# Minibinder mutations at the surface of a SnoaL-like protein

The target is a SnoaL-like domain-containing protein from Actinomycetes.

Target sequence: MSRADQIRAAVVAYVDSFNRRDRDSFLGLFADGVVQIDPVGSPPNVGRDALAAFWDNLYAQTEAVDFRIVDLFVTGDEAALLFHITQLTEGGATEVDGIDVFRVDEAGRISMVHGYSDADHVKQRGGGR

Starting minibinder: MSLEEFVKKKKEKMEKVGEKYLRENYDDDEDYELEFYFPMYYQDDDGKIHPLWIEVRVVKRRR

The two are predicted to dock like this:
């Protein structure tokens, strides 16, 4: 497996973990010192405990996630994912178009995730007010 | 729901989730602090969407 194939596989597994609601697979993808900044401009979440809290809070308020790869670019030790997410909640749905950037370490684990999204690329239906 | 009420409600729920995580993953004889930031979208009365993040900090102290 090439380095690029290894990085691509890590990102595909990341996306698949949300679609399958597979918490253990999600957490197993990360380096011990992973840094998540999502979206860029927010404070960092550092380490697997913080990502576990992120996951648990997401699914405490979310019935289902449809996480779609629109396009995926791999270069060097990083990947840029253009995505579309539909988050189904009790009162409606949130749709987001965005970009996630990943760094993958020598062991094939994700060490960095930086998300890019803004209000212009978010739609909420039914559940807000 | 006002922004203040929205944030309070979400933060309280997230604190409970974090407390459960700490109870399940750390023994009673361990101190631990968990801090994380969760992104949210708040929709105001005009329908405008405001991205924000909620800081959650939970602490487990050794007994």
């Amino acid at each position: 497996m090439s380095r690029a194939d290894q990085i691509r596989a890590a990102v595909v597994a990341y996306v698949d973990s949300f679609n399958r609601r597979d918490r253990d697979s999600f957490l197993g993808l990360f380096a011990d010192g992973v840094v998540q900044i999502d979206p860029v401009g927010s404070p960092p979440n550092v380490g697997r405990d913080a990502l576990a809290a992120f996951w648990d809070n997401l699914y405490a308020q979310t019935e289902a996630v449809d996480f779609r790869i629109v396009d995926l670019f791999v270069t060097g030790d990083e990947a840029a994912l253009l995505f579309h997410i539909t988050q189904l909640t009790e009162g409606g749905a949130t749709e987001v178009d965005g970009i996630d950037v990943f760094r993958v370490d020598e062991a094939g684990r994700i060490s960095m995730v930086h998300g890019y999204s803004d209000a212009d690329h978010v739609k909420q239906r039914g559940g807000g007010r | 729901m006002s922004l203040e009420e929205f944030v309070k409600k979400k933060k309280e729920k997230m604190e409970k989730v974090g407390e459960k995580y700490l109870r399940e993953n750390y023994d009673d004889d361990e101190d631990y602090e968990l801090e994380f930031y969760f992104p949210m979208y708040y929709q105001d009365d005009d329908g405008k969407i405001h991205p924000l993040w909620i800081e959650v900090r939970v602490v487990k102290r050794r007994r």

All structures and binding effects described here were predicted by computation, not measured in the laboratory.

## The binder's strands and the target's loops

Design 1 had aspartate in place of Tyr42 on the binder's first strand and leucine in place of Trp53 on its second. It ranked far worse than the starting sequence, which remained the baseline. Tyr42 had made no consistent target contact, whereas Trp53 had lain against the target's Gly41, Ser42 and Pro43. The variant could not be placed reliably. Leucine may cover this loop less well than a broad indole ring, although the new charge could also have contributed.

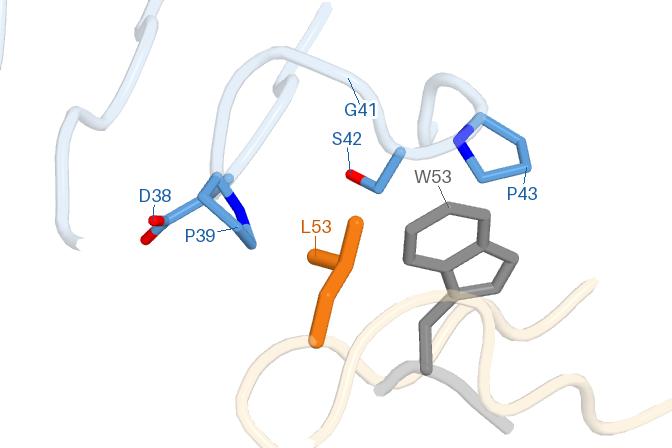
Leucine (orange) in place of binder Trp53 (gray), overlaid on the earlier pose beside target residues Asp38 to Pro43 (blue). These views use one predicted model apiece and draw its polar contacts as dashes; a bond that most other predictions lack is treated as absent in the text.

Design 2 had methionine in place of Leu34 on the first strand and glutamine in place of Pro51 on the second. Predicted affinity increased greatly, and this became the baseline. Met34 touched target Asp49, as leucine had. Pro51 had rested on target Ala119, but Gln51 reached target Pro39 and hydrogen-bonded to both the backbone and side chain of target Ser117. An amide side chain can form bonds that proline cannot, making glutamine the likelier source of the gain.

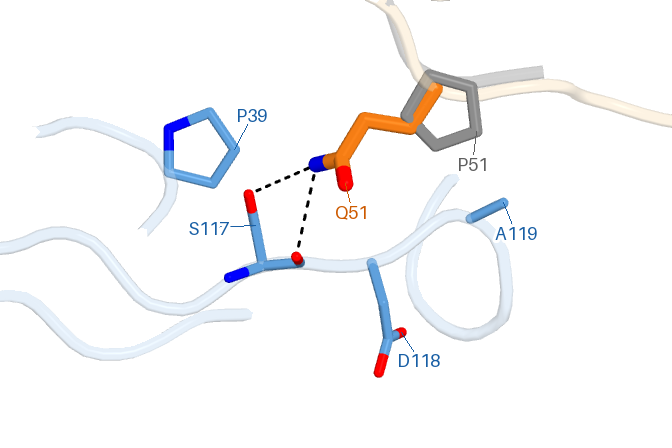
Glutamine in place of binder Pro51, with target Pro39, Ser117, Asp118 and Ala119.

Design 3 combined tyrosine in place of Met34, asparagine in place of Met40 and aspartate in place of Ile49. It underperformed badly in silico and gave no dependable pose. On the first strand, Met34 had touched target Asp49 and Met40 had only grazed target Asn57. On the second, Ile49 had covered target Ala119, Val122 and Lys123. A carboxylate probably suits that partly nonpolar patch poorly, but the mutations were not separated.

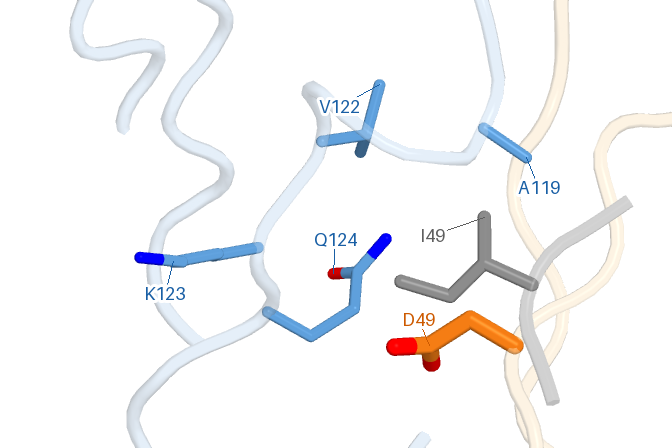
Aspartate in place of binder Ile49, with target Ala119, Val122, Lys123 and Gln124.

With alanine in place of Val17 in the binder's helix and tyrosine in place of Trp53, design 4 ranked far worse. Val17 had rested against target Asp56 and Asn57, and Trp53 against the target loop from Gly41 to Pro43. Both replacements were smaller, so lost surface coverage may explain why the complex could no longer be modelled with confidence.

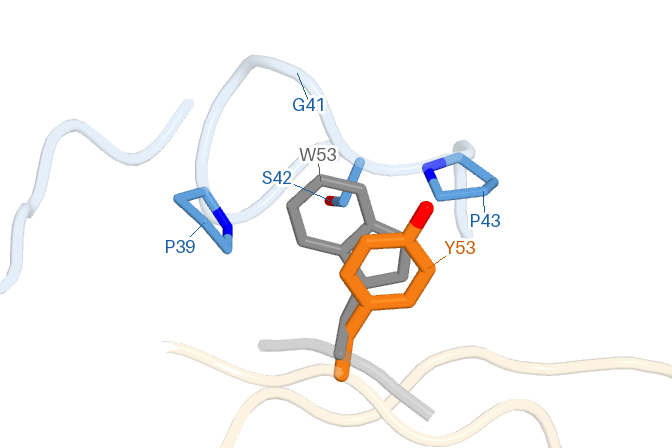
Tyrosine in place of binder Trp53, beside target residues Pro39 to Pro43.

Design 5 had leucine in place of Phe36 on the first strand and threonine in place of Gln51. The modelled interaction got weaker. Phe36 had touched target Ala50 and Ala53, while leucine met Ala53 and Phe54. The shorter Thr51 lay against target Asp118 and Ala119 without glutamine's bonds to Ser117, and binder Tyr41 also lost its bond to that serine. These polar losses offered the more plausible explanation.

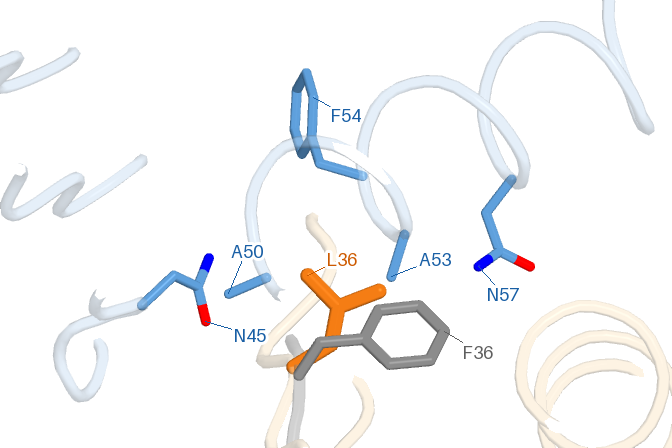
Leucine in place of binder Phe36, with target Asn45, Ala50, Ala53, Phe54 and Asn57.

Design 6 carried tryptophan in place of Tyr37 and isoleucine in place of Tyr41, both on the first strand, and was predicted to impair binding severely. Trp37 kept the backbone hydrogen bond to target Asn45, but its packing narrowed from target Pro43, Pro44 and Asn45 to Pro43 alone. Ile41 kept target Val122 and reached Gln124, but could not bond to Ser117. Binder Gln51 also lost target Pro39 and its bond to the Ser117 backbone, suggesting that the altered shapes disturbed neighbouring contacts.

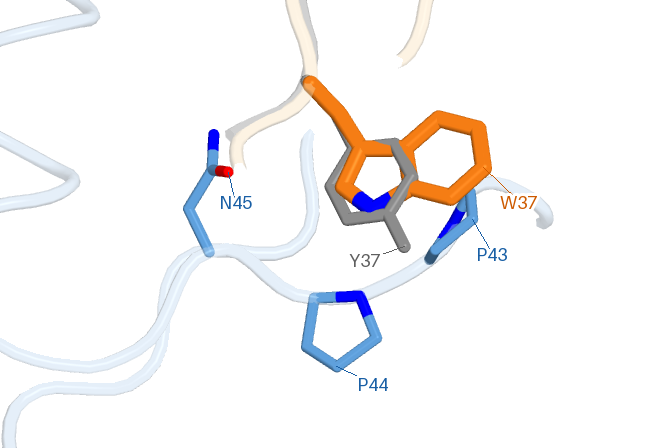
Tryptophan in place of binder Tyr37, with target Pro43, Pro44 and Asn45.

## Along the target helix

Design 7 had leucine in place of Met14 and threonine in place of Gly18 in the binder's helix, plus leucine in place of Met34. It ranked better and became the baseline. Leu14 settled against target Asn57, which methionine had only brushed, and Thr18 hydrogen-bonded to the same asparagine where glycine had made no lasting contact. Leu34 touched target Ala50 as well as Asp49. Together these gains apparently outweighed the lost bonds from binder Lys10 to target Gln61 and from binder Tyr32 to target Asp49.

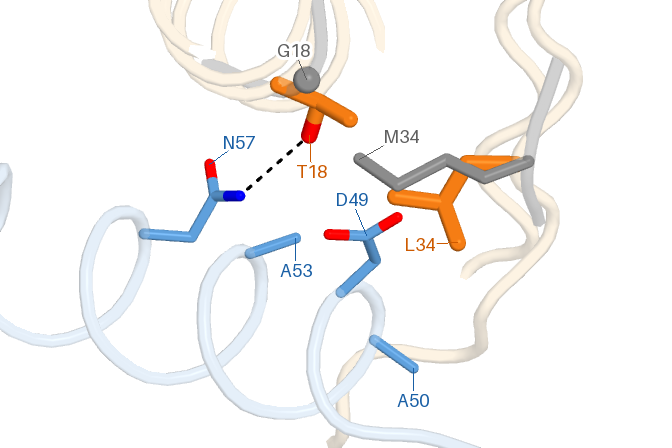
Leucine in place of binder Met34 and threonine in place of Gly18, with target Asp49, Ala50, Ala53 and Asn57.

Design 8 introduced methionine in place of the helix residue Lys13, tyrosine in place of Leu34 and isoleucine in place of Tyr37. Predicted affinity decreased sharply. Met13 firmed up lysine's faint contacts with target Asn57, Ala60 and Gln61, and Ile37 preserved those with Pro43 and Asn45. However, Tyr34 only skimmed target Asp49 and Ala53, binder Thr18 lost its bond to Asn57, and binder Tyr21 lost its packing against Asp49 and Ala52. The bulkier ring at position 34 may have shifted the fit along the target helix.

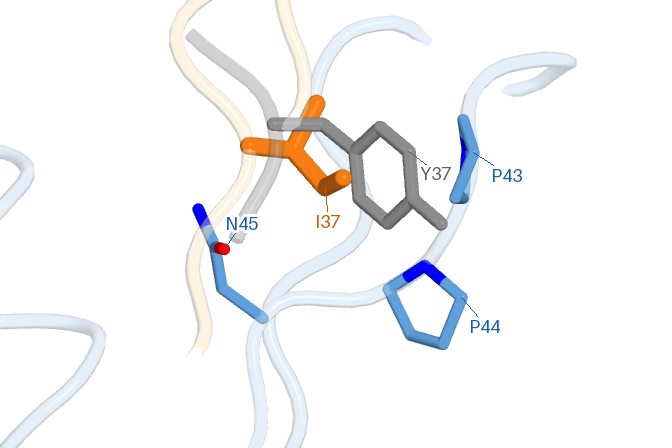
Isoleucine in place of binder Tyr37, with target Pro43, Pro44 and Asn45.

Design 9, with histidine in place of Leu34 and tyrosine in place of Trp53, ranked far worse. Leu34 had fitted against target Asp49 and Ala50, and Trp53 had spanned target Pro39 and Gly41 to Pro43. No trustworthy pose emerged. A polar ring at the former site or a smaller ring at the latter could have been responsible.

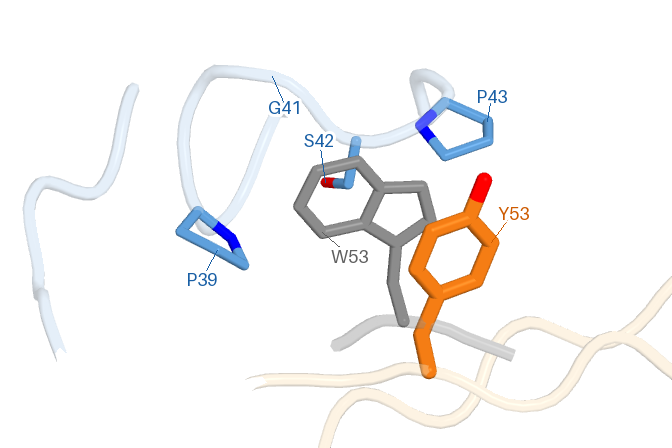
Tyrosine in place of binder Trp53, with target Pro39, Gly41, Ser42 and Pro43.

Design 10 had tryptophan in place of Leu34 and methionine in place of Phe36, and the modelled interaction got much weaker. Trp34 added target Ala53 to leucine's contacts, and Met36 added target Phe54 to phenylalanine's contact with Ala53. Elsewhere, binder Tyr26 lost its packing against target Asp49, as did binder Phe38 against target Gln61. Crowding by tryptophan was possible, but the contacts did not account for so large a drop.

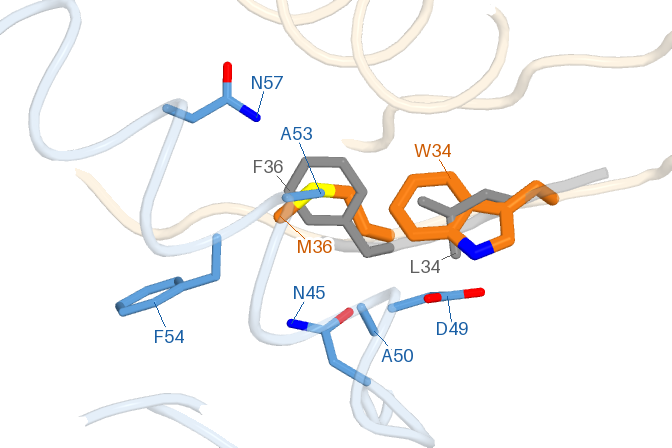
Methionine in place of binder Phe36 and tryptophan in place of Leu34, with target Asp49, Ala50, Ala53 and Phe54.

## The binder's first strand and its neighbours

Design 11 paired leucine in place of Phe36 with phenylalanine in place of Tyr41. It outperformed the baseline in silico and replaced it. Leu36 reached target Phe54 as well as Ala53, a nonpolar surface suited to its branched side chain. Phe41 stayed against target Val122 but gave up tyrosine's bond to Ser117, which thus appeared dispensable while binder Gln51 still held that serine. Either mutation could have supplied the gain. Leu36 had also been present in design 5, which further implicated Thr51 in that earlier decline.

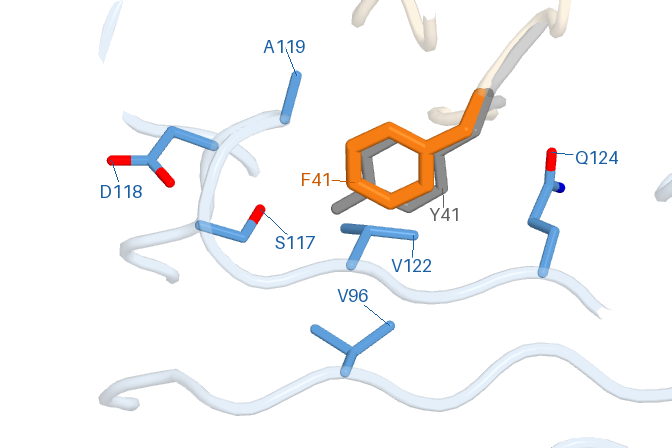
Phenylalanine in place of binder Tyr41, with target Val96, Ser117, Ala119 and Val122.

Design 12 had isoleucine in place of Phe38 and tyrosine in place of Trp53, and it ranked worse. Phe38 had spanned target Phe54, Asn57 and Leu58, but isoleucine reached only Phe54. Tyr53 kept target Ser42 and Pro43 while losing Pro39 and Gly41. New contacts from the binder's helix to target Ala60 and Gln61 seemingly did not make up for the reduced aromatic surface.

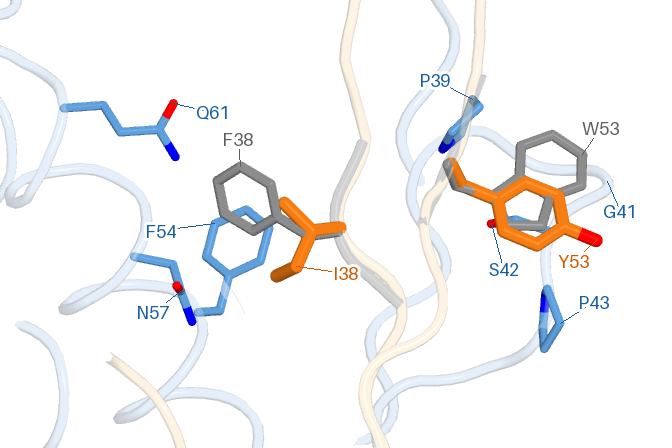
Tyrosine in place of binder Trp53 and isoleucine in place of Phe38, with target Pro39, Gly41 to Pro43, Phe54 and Asn57.

With alanine in place of Leu34 and phenylalanine in place of the binder's Pro39, design 13 showed a large decrease in predicted affinity. Its position on the target was uncertain. Alanine probably could not fill leucine's space beside target Asp49 and Ala50. Binder Pro39 had touched target Phe54, and replacing it could have caused crowding or changed the strand's shape.

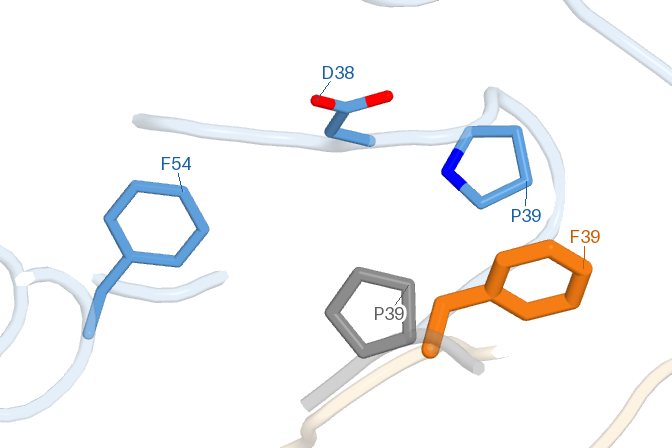
Phenylalanine in place of binder Pro39, with target Asp38, Pro39 and Phe54.

Design 14 contained arginine in place of Leu34 and tyrosine in place of the adjacent Glu35. It ranked far worse, with no convincing pose. Glu35 had only brushed target Asn45 and Ala50. Arginine might have paired with target Asp49, but the outcome suggested that compact nonpolar contact there mattered more than opposite charge, although Tyr35 could share responsibility.

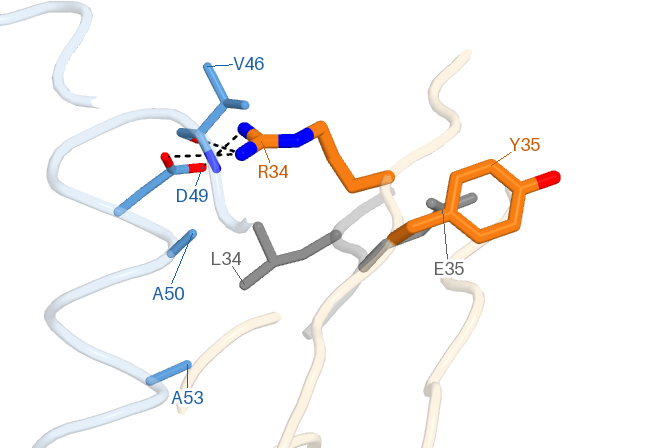
Arginine in place of binder Leu34 and tyrosine in place of Glu35, with target Val46, Asp49, Ala50 and Ala53.

## Around target Asp49 and Asn57

Design 15 had glutamine in place of Leu14 and glutamate in place of Leu34, and was predicted to impair binding greatly. No reliable complex was obtained. The leucines had supplied nonpolar contact with target Asn57 and with target Asp49 and Ala50, respectively. Both replacements were polar, and glutamate may also have been repelled by Asp49.

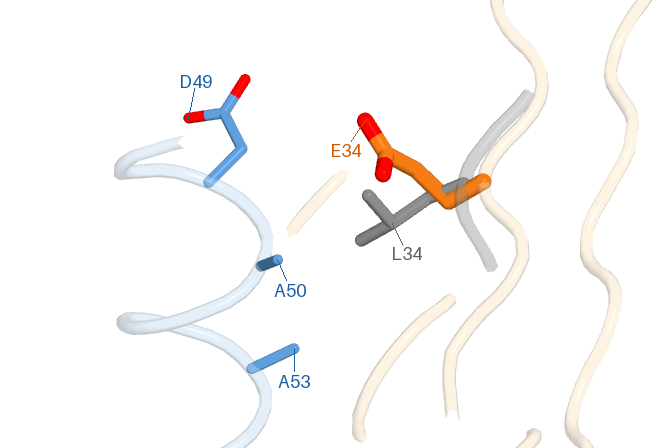
Glutamate in place of binder Leu34, with target Asp49, Ala50 and Ala53.

In design 16, with alanine in place of Thr18 and threonine in place of Leu36, the modelled interaction got far weaker. Ala18 lacked the hydroxyl that had bonded to target Asn57 and made no persistent contact. Thr36 kept target Ala53 and gained a hydrogen bond to Asn45, but lost Phe54. The new bond appeared to be poor compensation for these losses.

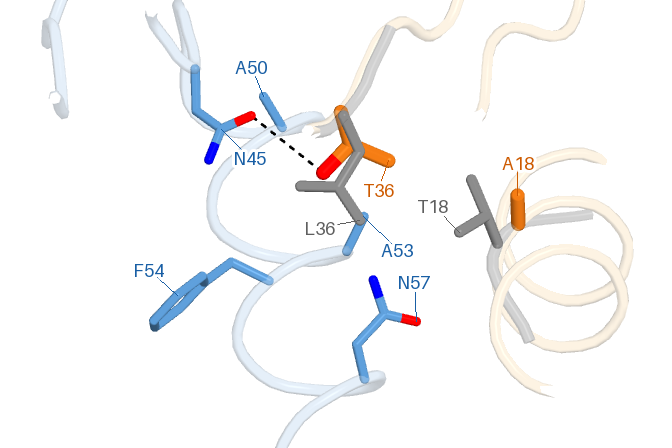
Threonine in place of binder Leu36 and alanine in place of Thr18, with target Asn45, Ala53, Phe54 and Asn57.

Design 17 combined valine in place of Phe6 and alanine in place of Leu14, both in the helix, with tyrosine in place of Phe38. It underperformed by a wide margin in silico and could not be positioned with confidence. Phe6 had no regular target contact but may have supported the binder's fold. Alanine shortened the side chain that had met target Asn57, and tyrosine added a hydroxyl where Phe38 had touched target Phe54, Asn57 and Leu58. Any of these could have contributed.

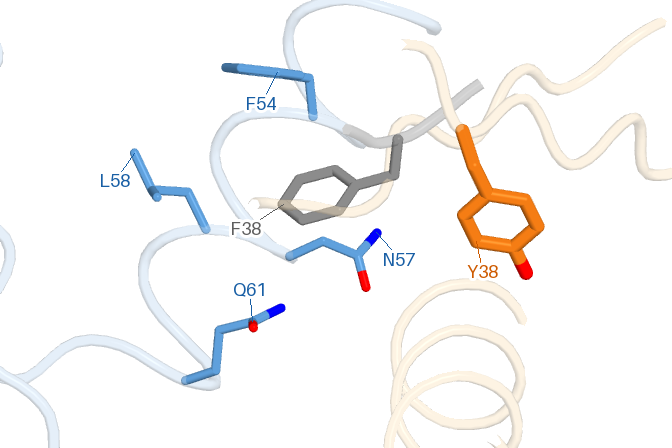
Tyrosine in place of binder Phe38, overlaid on the earlier pose with target Phe54, Asn57, Leu58 and Gln61.

## What the target asks of a binder

Design 11 was the best overall and ranked far better than the start, with a confidently predicted interface. It carried forward Gln51 from design 2, Leu14 and Thr18 from design 7, and its own Leu36 and Phe41.

Final minibinder: MSLEEFVKKKKEKLEKVTEKYLRENYDDDEDYELELYFPMFYQDDDGKIHQLWIEVRVVKRRR

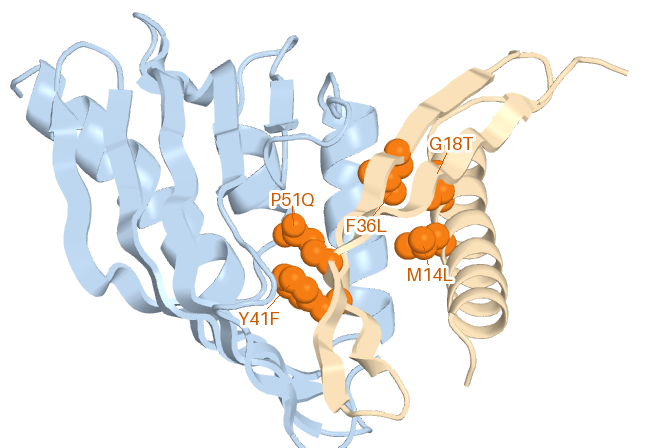
The final complex, with the target in pale blue, the binder in pale orange and the side chains that differ from the start as orange spheres.

Because mutations always came in groups, the preferences at individual positions are inferences. Along the target helix, the predictions favor medium-sized nonpolar side chains: binder Leu34 against Asp49 and Ala50, Leu36 against Ala53 and Phe54, and Leu14 and Val17 beside Asn57. Binder Phe38 and Pro39 complete the cover over target Phe54. Hydrogen bonds come from binder Thr18 to target Asn57, and from binder Tyr21 and Tyr26, which were never varied, to target Asp49.

At the target's loops, the predictions favor a broad ring, binder Trp53, over Pro39 and Gly41 to Pro43, with binder Tyr37 touching Pro43 and bonding through its backbone to Asn45. They also favor glutamine at binder position 51 to reach target Ser117, and the nonpolar Phe41 and Ile49 against target Val122.

The predictions argue against charged, aromatic or very small residues at binder position 34, smaller side chains at 53, and replacing Phe38 or Gln51. Polar residues at 14, 36 and 49 likewise appeared only in designs that ranked far worse. Extra contacts were no guarantee of a stronger modelled interaction when established ones were lost.